A binder for this site had to fit a largely helical surface where aromatic and aliphatic side chains mix with polar groups, covering the greasy parts without leaving buried polar atoms short of hydrogen bonds. The target was a Pseudomonas BetI-type transcriptional repressor C-terminal domain-containing protein, and the binder was a nanobody. All structures and binding effects here were computed estimates that would need experimental confirmation.

Target sequence: MGIEGFKATWQAQIPELSKRIKANWYRQLTAVSASPTPAAATEAALIAKGYLVGLLDAEAIDEPAASLLGGYLVHIEQDVMARLGSS

Starting nanobody: DVQLVESGGGSVQAGGSLRLSCAASGRTSSILAAAWFRQAPGKEREFVVAIYKYNGYTSYADSVKGRFTISVDNAKDTVYLQMNSLKPEDTAVYYCAALVPRRGSGGFEEYWGLGTQVTVSS

Co-folded model of the target and the binder:
């Protein structure tokens, strides 16, 4: 089986987000990662979490997608907090 | 990088039980989700179960609900699959998989083990 025939495919089972939703989500992740203070990062992360809850409630994403995107958000928040704490 | 090693496979009679283990090493604190997939001869690899770190959400394929249970021992960086009431159609190579954040770009990297054979005789 060639590489193109391999269905690794856990990511292939997650619904594709619309172009608009992807752009909005990416902007919110950027707001978290670019935060100048821990307080700003916390606030941006809460806004991004609210956006995820809204997407889930509107059925634009399902529970697996929300769980994975939420994990990614926490990863970004932890990364920025480590950066801000080292200064 | 994450490395995954499965164990616990073997042969059992229908109605029996097995417990699979998936030991993770490397950047294990970055793992966002873990899953089991399986592939029977001549068939495509299929999803069995996943568990997500963010909220503990679990998702099972319909064919295994009520018979299989995923669990995690974070102290050992190990994911388990308890398989009960096994049927001949559960015969497959079982693969452990993990998702981690891709650095710098948003998105995810997938890591896979080499698999462990489960054979269920009628």

Numbering runs sequentially along each chain, without an antibody scheme. Every substitution was in the nanobody, and each design was built on the running best, initially the starting sequence.

## Design 1: F108L/E110D

In CDR3, F108 lay against target L68 and Y72, with a backbone hydrogen bond to Q11. E110 touched target A8, W10 and Q11 and bonded to the Q11 backbone. Predicted binding by the F108L/E110D variant trailed far behind that of the running best. No reliable complex emerged. Both side chains became smaller and may have fallen short of their partners.

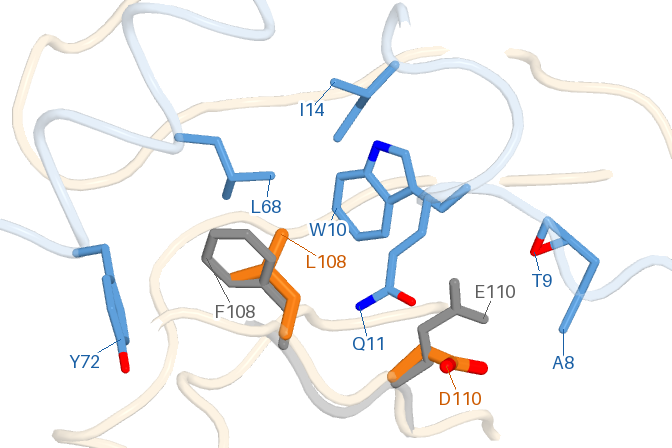
F108L/E110D overlaid on the earlier pose near target W10, Q11, L68 and Y72, with old side chains gray, new ones orange and target residues blue. Here and below, any dashes link polar atoms that lie close in one sampled model; the text goes by what most predictions agree on, which may be fewer bonds.

## Design 2: A35W

A35 in CDR1 rested against target W10. Binding was modelled for A35W, which hurt it severely. The nanobody could not be placed with confidence, probably because the new indole needed space occupied by the target's own tryptophan.

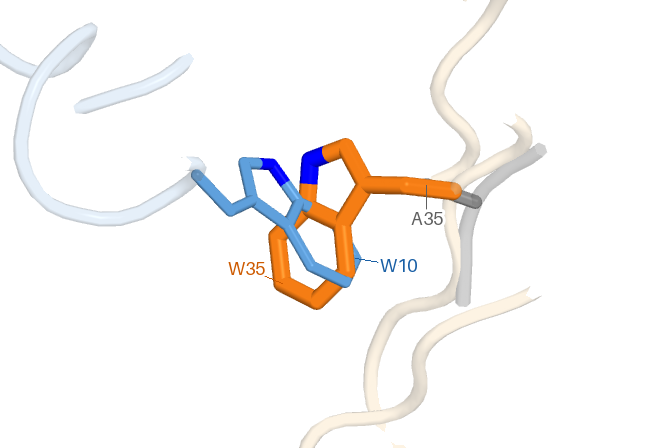
A35W overlaid on the earlier pose beside target W10.

## Design 3: L32F

L32 in CDR1 sat against target G71 and Y72. Once L32F was introduced, the predicted interaction weakened sharply. The binding geometry became uncertain. Phenylalanine is also hydrophobic, so its larger, rigid ring was the likely difficulty this close to the helix.

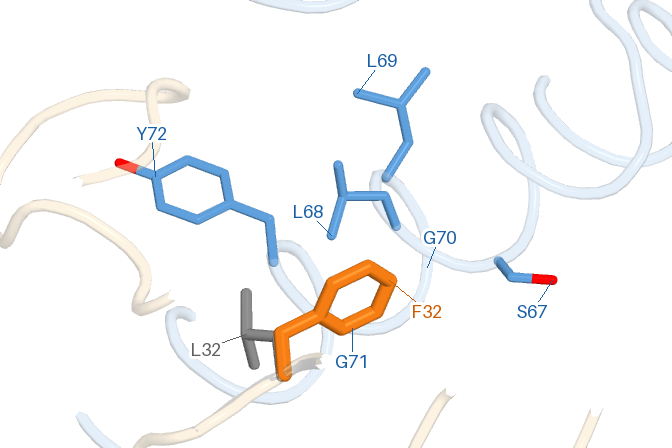
L32F overlaid on the earlier pose near target L68, G71 and Y72.

## Design 4: Y52M/N55Q

In CDR2, Y52 covered target P64, S67 and L68, while N55 hydrogen-bonded to target S67. As far as predicted binding went, Y52M/N55Q was highly detrimental. No dependable arrangement was found. Losing the flat ring, lengthening the amide side chain, or both could have loosened the hold on this helix.

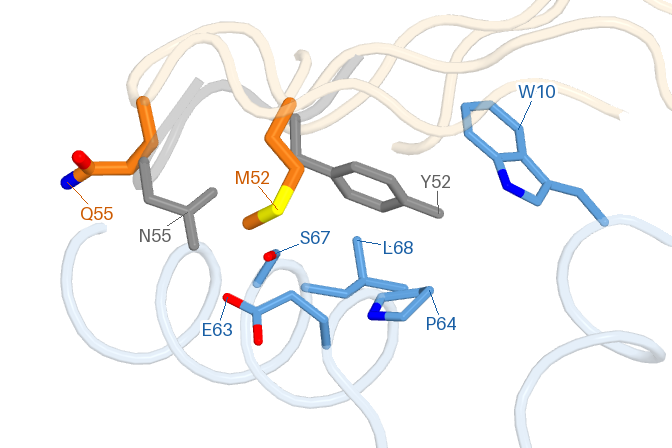
Y52M/N55Q overlaid on the earlier pose near target P64, S67 and L68.

## Design 5: A34Y/R102P

A34 in CDR1 only grazed target W10, as R102 in CDR3 did target Y72. With A34Y/R102P, computed binding went far down. The complex was left poorly defined, which such marginal contacts did not explain. Tyrosine may have crowded the nanobody's interior, or proline may have distorted the loop.

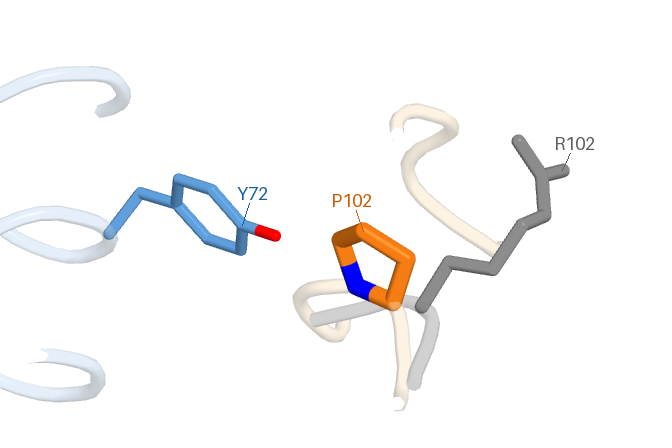
R102P overlaid on the earlier pose near target Y72.

## Design 6: A34M/L99M

A34 was at the fringe of target W10, and L99 in CDR3 touched target W10 and L68. The A34M/L99M variant was predicted to gain affinity and became the running best. M34 remained peripheral, while M99 kept leucine's partners and also reached target Q11. Nanobody W112 met target F6, and nanobody A50 eased away from target W10. Flexible methionine may have fitted the space better, though neither substitution was tested alone.

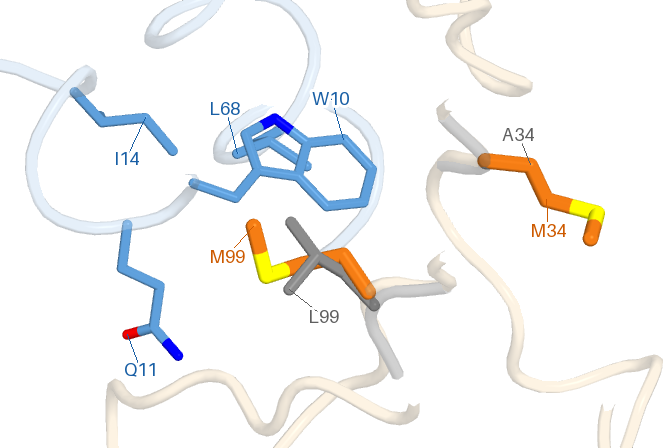
A34M/L99M with target W10, Q11, I14 and L68.

## Design 7: A98V

A98 in CDR3 made only glancing contact with target W10. Modelled binding by the A98V variant fell well short of that of the running best. Valine's contact was equally slight, so the contacts offered no explanation. Its branched side chain may have disturbed the base of the loop.

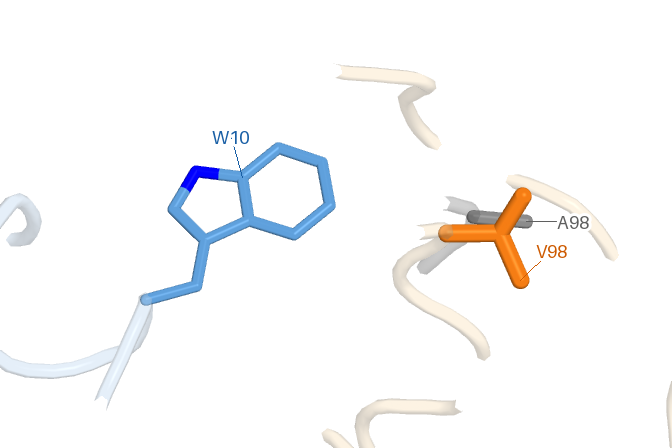
A98V near target W10.

## Design 8: A50Y/Y57N

In CDR2, A50 now just brushed target W10, and Y57 lay over target E63 and P64. Binding was computed for A50Y/Y57N, which impaired it greatly. The nanobody adopted a different orientation, with Y50 against target W10 and Q13 and N57 lacking a consistent partner. Added bulk at 50 may have displaced it, and asparagine probably could not replace a ring stacked against proline.

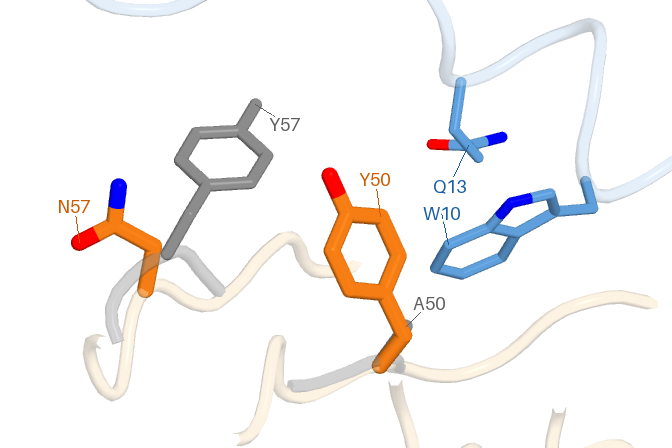
A50Y/Y57N near target W10 and Q13, with the old binder overlaid on the new pose.

## Design 9: S30Y/Y54S

S30 in CDR1 skimmed target H75, while Y54 in CDR2 spanned target S67, G70, G71 and V74. Once S30Y/Y54S was introduced, the modelled interaction became much weaker. No trustworthy placement resulted. Glycines leave a flat patch on a helix that a ring can cover and serine probably could not, though Y30 may also have interfered.

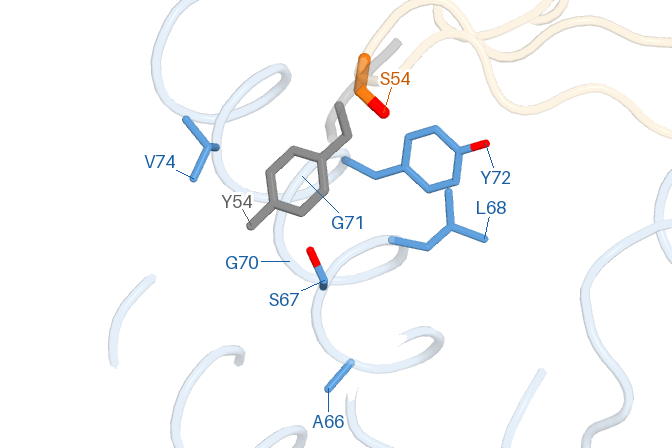
Y54S near target S67, G70, G71 and V74.

## Design 10: Y54H

Y54 covered the patch formed by target S67, G70, G71 and V74. For predicted binding, Y54H was beneficial, and this design became the running best. H54 kept those contacts and added hydrogen bonds to the backbone of target S67 and G71. Nanobody Y57 also reached target S67, while nanobody W112 left target F6. Histidine probably suited the patch because its compact ring carries nitrogens able to engage exposed backbone.

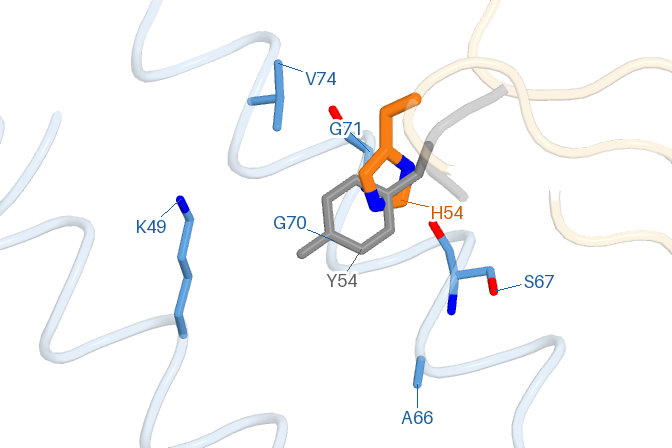
Y54H with target S67, G70, G71 and V74.

## Design 11: H54Y/E110D

H54 bonded to the backbone of target S67 and G71. E110 touched target W10 and hydrogen-bonded to the W10 and Q11 backbone and to Q11 itself. With H54Y/E110D, expected binding dropped steeply. Y54 covered the patch without histidine's bonds, and D110 had no lasting contact. Nanobody G107 gained a backbone bond to target Y72, but nanobody F108 lost its bond to target Q11. Aspartate was probably too short, compounding the reversal at 54.

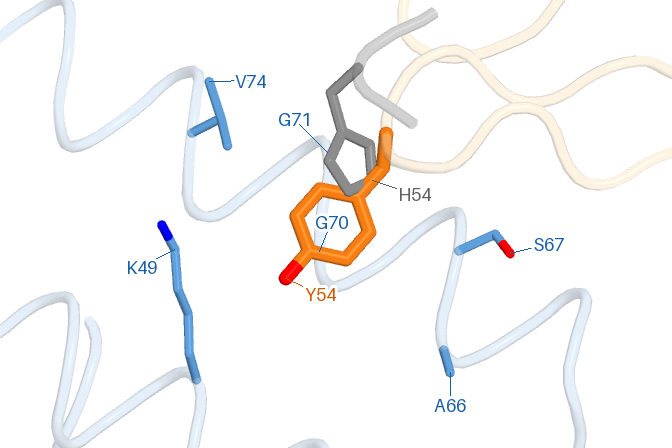
H54Y with target S67, G70, G71 and V74.

## Design 12: E110G

E110 held its hydrogen bonds to target W10 and Q11. The E110G variant was predicted to lose much of its affinity. Glycine merely brushed target I3 and F6. Nanobody M99 and F108 lost their contact and backbone bond, respectively, with target Q11, and new contacts to target T9 and F6 did not compensate. This lone substitution suggested that glutamate anchored the surrounding part of CDR3.

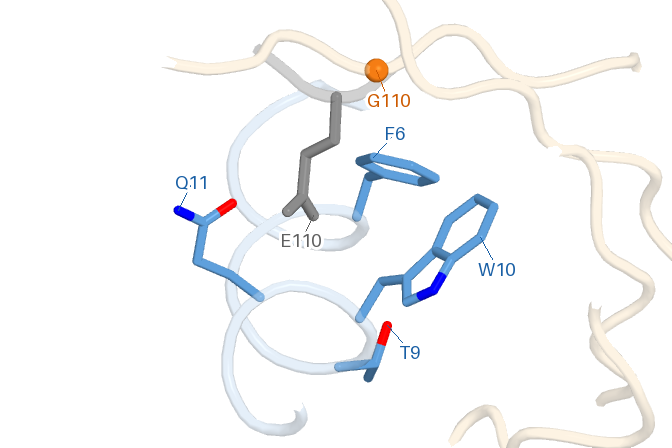
E110G with target F6, T9, W10 and Q11.

## Design 13: R103P/G106W

In CDR3, R103 had no regular partner, and G106 made a backbone hydrogen bond to target Y72. Predicted binding by the R103P/G106W variant surpassed that of the running best, which it replaced. W106 kept that bond, nestled among target Y26, L29, T30, S33, Y72 and I76, and hydrogen-bonded to T30. Nanobody G107 also bonded through its backbone to target Y72. The indole plausibly filled a largely hydrophobic pocket, but P103, still without steady contact, may have contributed by stiffening the loop.

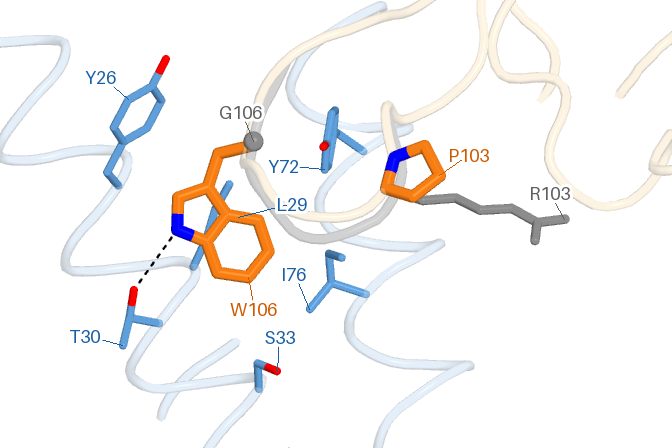
R103P/G106W with target Y26, L29, T30, S33, Y72 and I76.

## Design 14: R102I

R102 lay at the edge of target Y72. Binding was modelled for R102I, which hurt it badly. Isoleucine was just as peripheral. Nanobody F47 gained contact with target Q13, while nanobody M99 lost its contact with target Q11 and F108 its bond there. The effect seemed indirect, perhaps a change in loop shape.

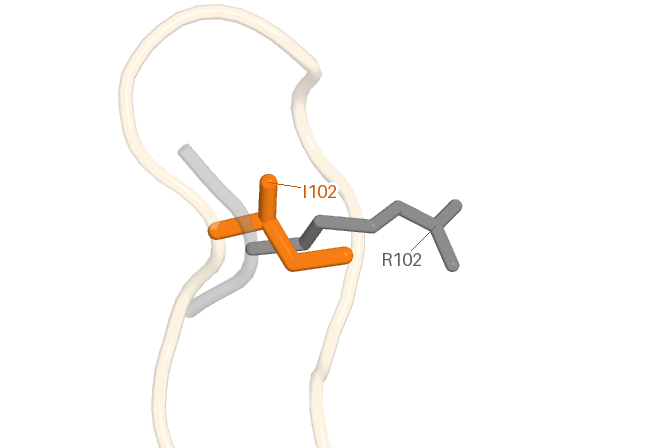
R102I, with no target residue close enough to be drawn.

## Design 15: H54Y/W106L

H54 bonded to the target's helix backbone, and W106 occupied the pocket between target Y26 and Y72. Once H54Y/W106L was introduced, the computed interaction weakened greatly. Y54 lacked histidine's bonds, and L106 reached only target K22 and Y26. The backbone bond to target Y72 from nanobody G107 vanished, though one from R102 appeared. Leucine probably could not fill the pocket and has no side-chain donor for target T30, but the reversal at 54 likely cost something too.

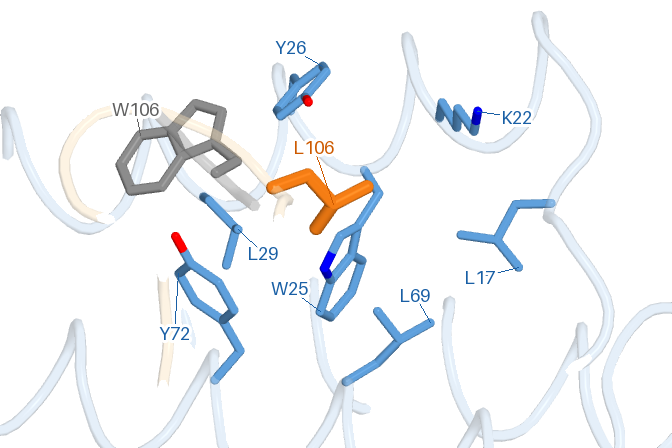
W106L with target K22, Y26, L29 and Y72.

## Design 16: Y52H/W106G

Y52 rested on target P64, S67 and L68, and W106 sat in its pocket beside target T30. As far as expected binding went, Y52H/W106G was strongly detrimental. No well-defined complex was obtained. Glycine at 106 had been compatible with one earlier, so suspicion also fell on the smaller, more polar ring at 52, or on glycine combined with P103.

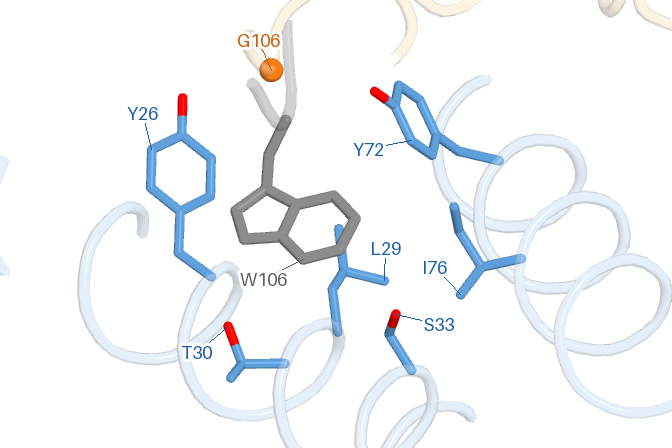
W106G overlaid on the earlier pose near target Y26, L29, T30 and Y72.

## What the predictions favored

The overall best was design 13, carrying A34M/Y54H/L99M/R103P/G106W. Its modelled interface was confident, and its predicted binding was far better than that of the start.

Final nanobody: DVQLVESGGGSVQAGGSLRLSCAASGRTSSILAMAWFRQAPGKEREFVVAIYKHNGYTSYADSVKGRFTISVDNAKDTVYLQMNSLKPEDTAVYYCAAMVPRPGSWGFEEYWGLGTQVTVSS

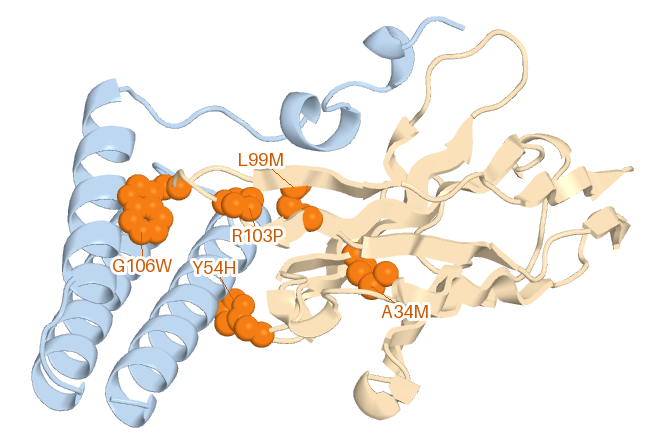
The final complex, with the target pale blue, the binder pale orange and side chains that differ from the start as orange spheres.

Around target W10, the predictions favored a snug hydrophobic cradle of nanobody A33, A35, F37, A97 and M99, with a glutamate at 110 long enough to hydrogen-bond to the adjacent backbone and target Q11. Along the helix from target E63 to H75, they favored leucine at nanobody position 32 and a compact, hydrogen-bonding histidine at 54. The best design also retained its rings at 52, 57 and 108 and asparagine at 55, which had been changed only in pairs. At 106, the predictions favored tryptophan, alongside P103, to reach the pocket lined by target Y26, L29, T30 and I76.

They disfavored extra bulk at nanobody positions 32 and 35, trimming the side chain at 110, and the branched substitutions A98V and R102I, whose predicted costs were large even though those positions scarcely met the target.